Q: A leucine on one of the target's loops has three nanobody side chains gathered against it. What are these two proteins?

A: The target is a surface-adhesin E family protein from an unclassified Burkholderia, possibly just one domain of it. Every structure and binding outcome here comes from computation, not experiment.

Target: MKRLFAPVLVSMVLVGTAHSANWQELTRGDHVRLLVDLGSMKFDSAGFVRAWVKWEYDSPQTWTENIRYKTKVVQYNIDCRGGRFDNPAGYIYRSDGTVATSWDLPSPMKSIVPDSVADVVTTGLCAGSR

Starting nanobody: QVQLQESGGGLVQAGGSLRLSCAASGNIDSILWTGWYRQAPGKEREFVAGILLGIVTNYADSVKGRFTISRDNAKNTVYLQMNSLKPEDTAVYYCAVVLRPTLRNGRVYRYWGQGTQVTVSS

This is the structural model for those sequences.
């Protein structure tokens, strides 16, 4: 896992105000659940999927450089047939809901590592394309 | 385990309509995705339409605008409304479900119905 603009504050308003987010649980583990925003999710017939996925932890986690967070929201751009993905954008939120860090940096797609979190996410979101 | 029962297939003239049903029973709270696939003789099975978490729909280009997938949560049933049917829609139609994967192993469990024949005459 891993999240512009300066200042970052402007981007946050647009995620939730242009349309209603519709967070639905995709899967969970012992201390975390993963949700997908069905409100902004996109598919195409070539097997590409774009979606925002949220990690909700039950206790604070450490991000790079000792940033503490409890919520992570990451965009997935998935080539379901090619078995590749990237995370072109993301937001890391502190327990109080403020943005601790973010990114908006498209990168070349990478292979899905078996048994990784990416494998679980992409397997679930790609069910109709495989 | 999930069990699927398809119904609603049959013979129809071109331009006609049919509604397929896929009734699910068993561990239905774990269903992530329900989809319709079809297979014509001598061809590979192809995706037709699907619904994610009962909400987000997706369609193959060949059926977009003519077919509608929907879910009745009270009956645990997914429907495929097929309008403006063409002879090239002739196939066995299969319902499939995918269960939510877990974070522990990532395995995807998929269950198939036995299929229902749709025949569109010209």
């Amino acid at each position: 896992m891993k999240r512009l603009f300066a200042p970052v504050l402007v981007s946050m308003v647009l995620v939730g105000t242009a349309h209603s987010a519709n967070w639905q649980e995709l899967t969970r583990g012992d201390h975390v659940r993963l949700l997908v925003d069905l409100g902004s999710m996109k598919f195409d017939s070539a097997g590409f999927v774009r979606a925002w996925v949220k990690w909700e932890y039950d206790s604070p986690q450490t991000w790079t450089e000792n940033i503490r967070y409890k919520t992570k929201v990451v965009q997935y751009n998935i080539d379901c047939r090619g078995g590749r993905f990237d995370n072109p954008a993301g937001y890391i939120y502190r327990s109080d809901g403020t943005v601790a860090t973010s990114w908006d940096l498209p990168s070349p797609m990478k292979s899905i590592v078996p048994d990784s979190v990416a494998d679980v996410v992409t397997t679930g979101l790609c069910a109709g394309s495989r | 385990q999930v069990q699927l029962q398809e119904s609603g297939g049959g013979l129809v003239q071109a331009g006609g309509s049919l509604r397929l049903s896929c009734a699910a029973s068993g561990n239905i709270d774990s269903i992530l995705w329900t989809g319709w696939y079809r297979q014509a003789p001598g061809k590979e099975r192809e995706f037709v339409a699907g619904i994610l978490l009962g909400i987000v729909t997706n369609y193959a280009d060949s059926v977009k605008g003519r077919f509608t997938i929907s879910r009745d949560n009270a009956k645990n049933t997914v429907y495929l409304q097929m309008n403006s049917l063409k002879p090239e829609d002739t196939a066995v139609y299969y319902c499939a479900v995918v269960l939510r994967p877990t974070l522990r192993n990532g395995r995807v469990y998929r269950y198939w119905g036995q299929g229902t024949q749709v025949t569109v005459s010209s």

Numbering runs sequentially along each chain, not by an antibody scheme. The leucine is target L38, touched by the binder's CDR2. CDR1 and CDR3 lie across the target's Q24 to R28 strand and its helix around G124. Each trial mutates the parent, the best binder so far.

Q: Binder I55, in CDR2, rests against target Q24 and L38. Does I55→V undermine what the parent does well?

A: No, it is predicted to keep pace, and the parent stays. Valine keeps L38 but loses Q24, suggesting that a shorter hydrophobic branch suffices.

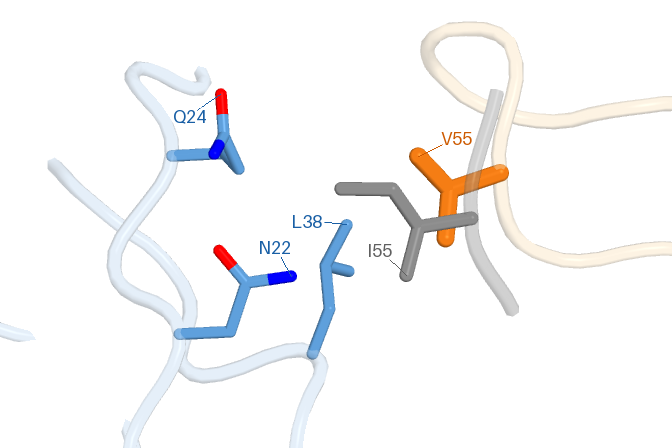
I55→V beside target N22, Q24 and L38, with the old side chain gray, the new one orange and target residues blue. In every panel, a dashed line is a polar contact in that particular model; the description keeps to bonds found in a majority of the models.

Q: G106 in CDR3 only grazes target V120 and T123. How would a binder carrying G106→A fare?

A: Likely far better, and it becomes the parent. Alanine packs against target D119 and V120, and its backbone hydrogen-bonds to T123. The methyl group probably fills a small gap and restrains the flexible loop against the helix.

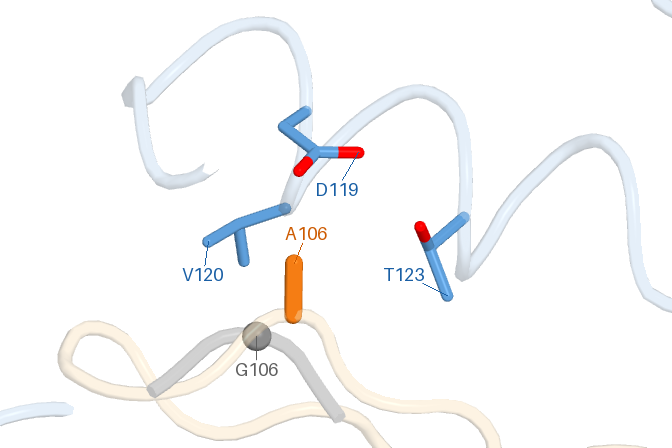
G106→A with target D119, V120 and T123.

Q: Binder L52 touches target M41, L53 touches L38, and L103 lies on T27, R28, G29 and L34. If I introduce L52→H, L53→M and L103→A, does predicted binding go down?

A: Yes, it drops, so the parent stays. Histidine adds target F43 and hydrogen bonds to the G124 and L125 backbone, and methionine spreads onto Q24, L26 and V36. Alanine retains only a backbone bond to T27. Lost leucine packing may outweigh the gains, though the three effects cannot be separated.

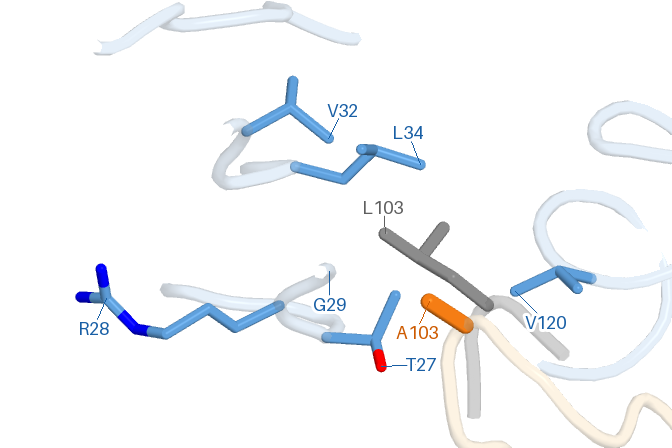
L103→A with target T27, R28, G29, V32, L34 and V120.

Q: Does L53→V alone, at that CDR2 contact with target L38, undermine the parent?

A: Yes, the predicted loss is large. Valine still touches L38 and adds Q24, so the contacts do not explain it. Leucine's shape may simply fit better.

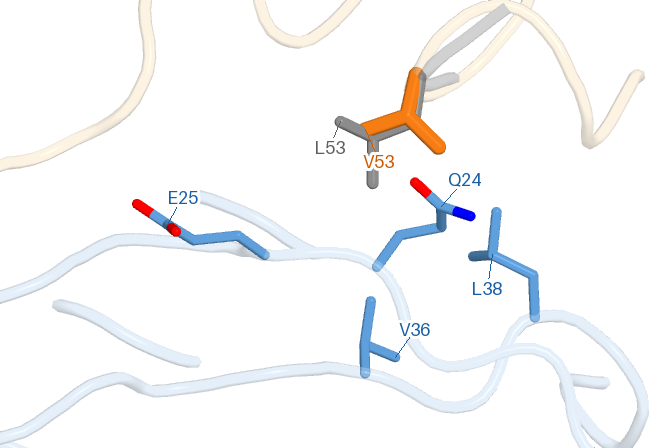
L53→V with target Q24, E25, V36 and L38.

Q: I55 sits on target Q24 and L38, while R110 in CDR3 now just brushes A127. How would the binder fare with I55→N and R110→I?

A: Likely far worse. No reliable binding pose emerges, leaving no new contacts to read. A polar amide may suit L38 poorly, and isoleucine lacks arginine's reach, but either mutation could be responsible.

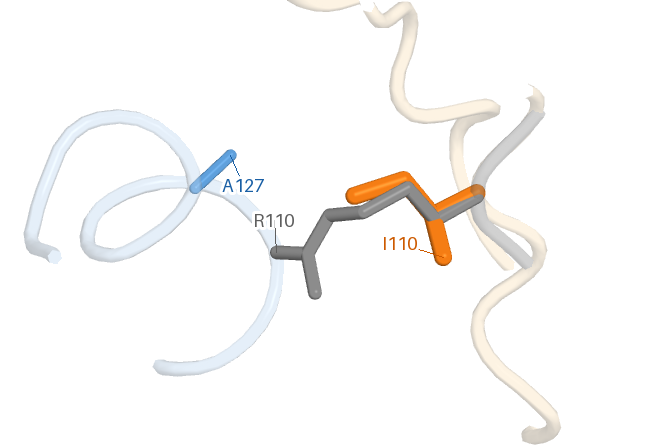
R110→I near target A127, with the variant overlaid on the parent's pose.

Q: L52 touches target M41. In CDR3, T102 skims T27 and V120, and R107 has no lasting contact. With L52→Y, T102→S and R107→K, does predicted binding go down?

A: No, it goes up, and all three carry forward. Tyrosine packs against target L38, M41, G124 and L125 and hydrogen-bonds to the G124 backbone, bridging loop and helix. Serine and lysine remain as peripheral as their predecessors. That points toward tyrosine, although this trial does not isolate it.

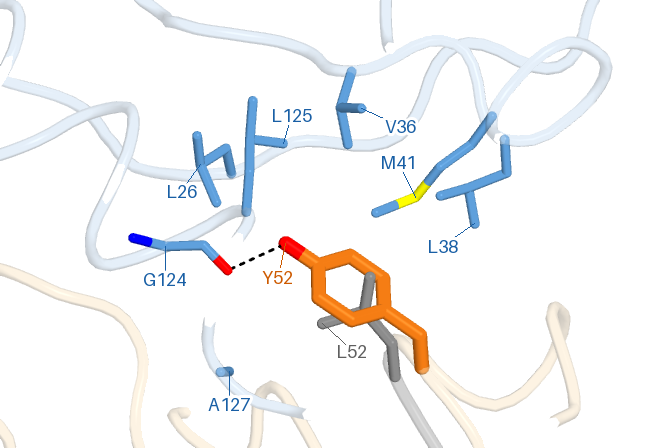
L52→Y with target L26, V36, L38, M41, G124, L125 and A127.

Q: Does I55→H, replacing the isoleucine on target Q24 and L38, undermine this parent?

A: Yes, it is predicted to. Histidine keeps L38 and hydrogen-bonds to target N22, but leaves Q24, while binder Y52 stops packing on G124. An exposed hydrogen bond competes with water and may not repay the disturbed packing.

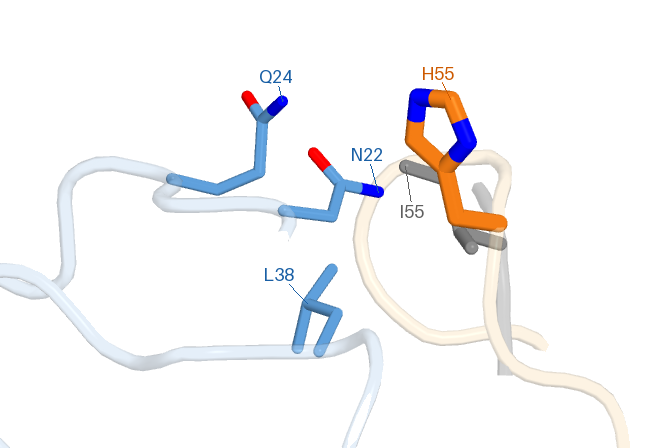
I55→H with target N22, Q24 and L38.

Q: V56 in CDR2 packs against target L38 and F43, and V108 in CDR3 hardly reaches T123. How would V56→N with V108→E fare?

A: Likely better, and this becomes the parent. Asparagine gives up F43 but stays on L38 and hydrogen-bonds to its backbone. Glutamate only grazes target T123, A127 and R130, and binder R110 regains a bond to the A127 backbone. Those bonds plausibly help, as might a negative charge near R130, but neither mutation can be credited alone.

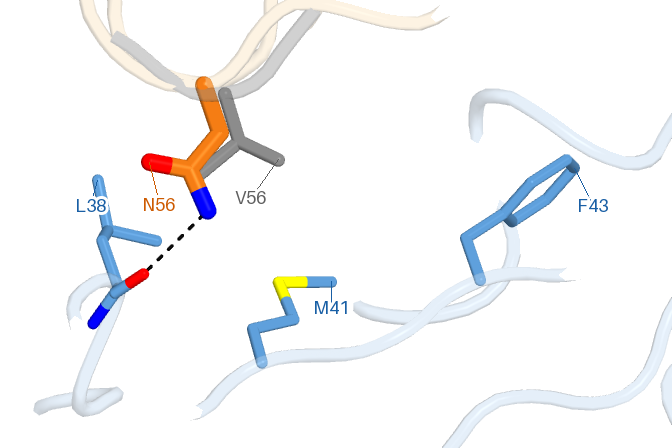
V56→N with target L38, M41 and F43.

Q: Binder L32, in CDR1, lies on target L26 and G124. If I introduce L32→I, does predicted binding go down?

A: No, it holds steady, and the parent keeps leucine. Isoleucine stays on G124 and trades L26 for A127, apparently an even exchange of hydrophobic contacts.

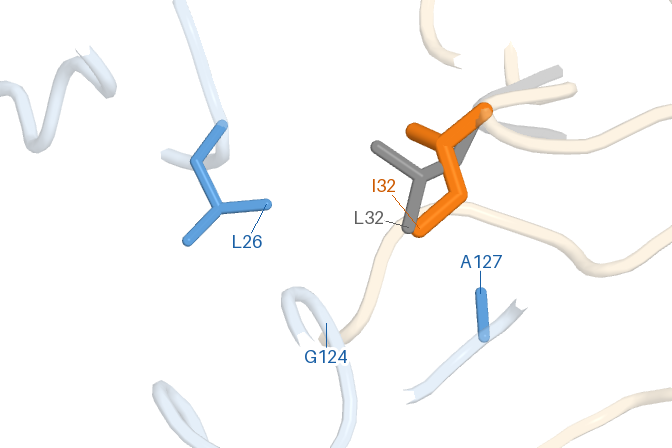
L32→I with target L26, G124 and A127.

Q: L53 touches target L38, L103 covers T27, R28 and L34, and E108 skims T123, A127 and R130. Do L53→Y, L103→V and E108→L undermine the parent?

A: Yes, severely, by prediction. Y53 adds target Q24 and a bond to the E25 backbone, and L108 packs on T123 and R130. V103 touches R28 and G29 and bonds to T27, but misses L34. Binder Y52 loses L38 and G124, bonding to the L125 and G128 backbone instead. Disturbing that bridge may be the cost, though no single mutation is implicated.

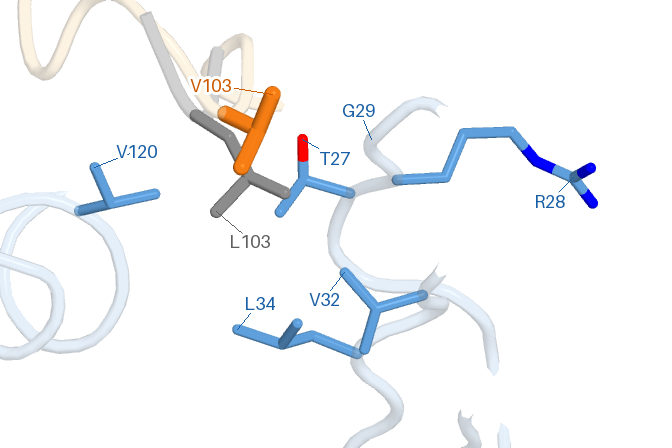
L103→V with target T27, R28, G29, V32, L34 and V120.

Q: Y52 spans target L38, M41 and G124, and R100 in CDR3 hydrogen-bonds to the E25 backbone. How would the binder fare with Y52→V and R100→I?

A: Likely far worse, with no dependable pose predicted. Neither replacement has a side chain that can hydrogen-bond, and valine is probably too short to span the site. Their shares of the loss are unknown.

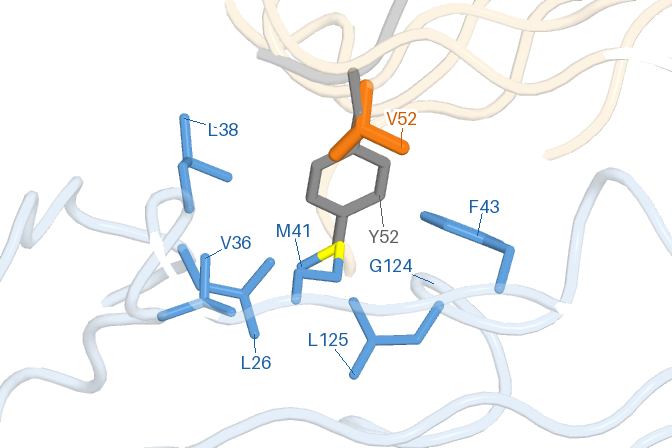
Y52→V with target L26, V36, L38, M41, F43, G124 and L125.

Q: P101 in CDR3 nestles against target L26, V120 and G124, its backbone bonded to T27. With P101→A, does predicted binding go down?

A: Yes, it drops sharply. The backbone bond survives, but all three packing contacts vanish. The proline ring probably both fills the space between strand and helix and stiffens CDR3.

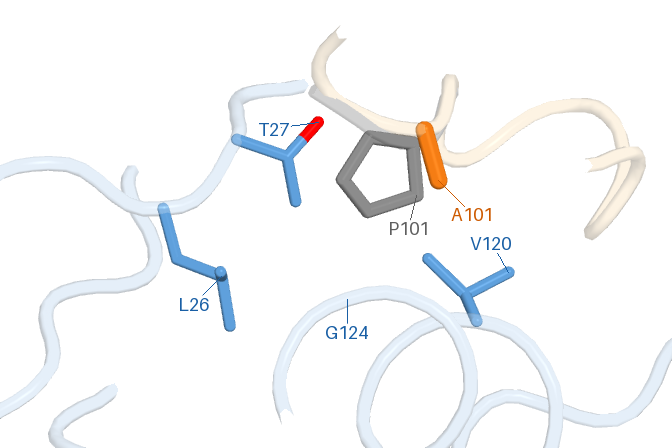
P101→A with target L26, T27, V120 and G124.

Q: Does I55→G, removing the side chain from target Q24 and L38, undermine the parent?

A: Yes, predicted binding is weaker. Glycine makes no stable contact, binder L53 loses L38, and Y52 stops packing on G124. Since valine is tolerated and histidine is not, a branched aliphatic group here seems to support its neighbors.

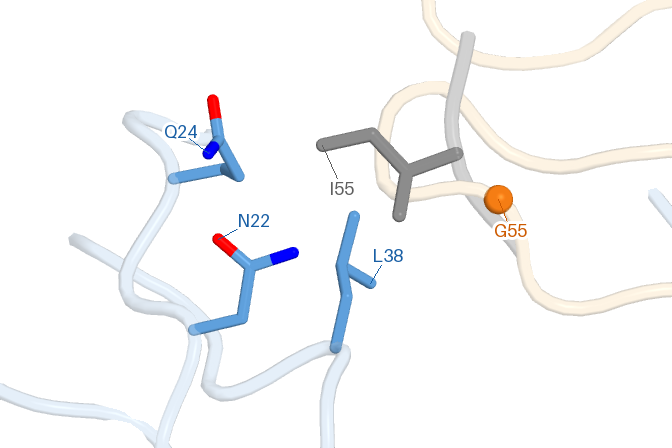
I55→G with target N22, Q24 and L38.

Q: How would the binder fare with Y52→D alone, replacing the ring that touches target L38, M41 and G124?

A: Likely far worse. Aspartate touches only L38 and the pose shifts, with binder I55 leaving Q24 and N56 no longer packing on L38. A short, charged side chain presumably cannot reach the helix and suits these hydrophobic surroundings poorly.

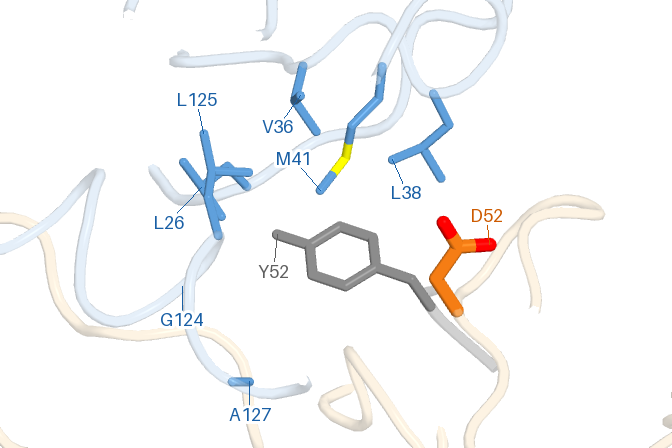
Y52→D with target L26, V36, L38, M41, G124, L125 and A127.

Q: R110 hydrogen-bonds to the backbone of target A127. If I introduce R110→L, does predicted binding go down?

A: Yes, it drops. Leucine finds no steady partner, and binder Y52 loses its packing on G124. Arginine's long hydrogen-bond donor probably secures this end of the helix.

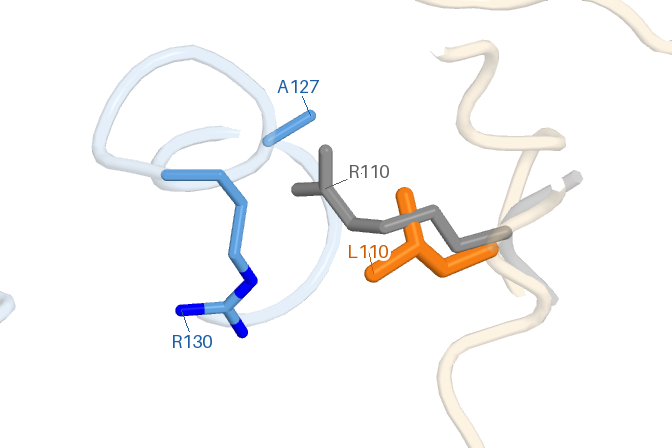
R110→L with target A127 and R130.

Q: Which design comes out best overall?

A: The parent carrying L52→Y, V56→N, T102→S, G106→A, R107→K and V108→E. It is predicted to bind far better than the start, with a confidently modelled interface.

Final nanobody: QVQLQESGGGLVQAGGSLRLSCAASGNIDSILWTGWYRQAPGKEREFVAGIYLGINTNYADSVKGRFTISRDNAKNTVYLQMNSLKPEDTAVYYCAVVLRPSLRNAKEYRYWGQGTQVTVSS

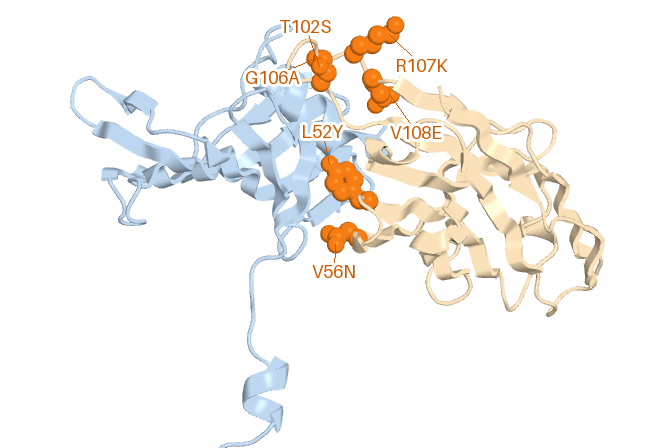
The final complex, with the target pale blue, the binder pale orange and side chains that differ from the start as orange spheres.

Q: What does this target want from a binder?

A: The predictions favor close packing across its loop, strand and helix, supported by hydrogen bonds to its backbone. In the binder's CDR2, that means tyrosine at 52 bridging target L38 and M41 to G124, leucine at 53, and isoleucine or valine at 55. Asparagine at 56 appears useful, though it arrives paired with E108.

In CDR3, they favor proline at 101, alanine over glycine at 106, and arginine at 110. Binder R100 and L103 look worth keeping, but change only alongside other mutations. In CDR1, position 32 accepts leucine or isoleucine.

They disfavor aspartate at 52, valine at 53, histidine or glycine at 55, alanine at 101 and leucine at 110. Extra contacts are no guarantee of a predicted gain, especially when existing packing is given up to make them.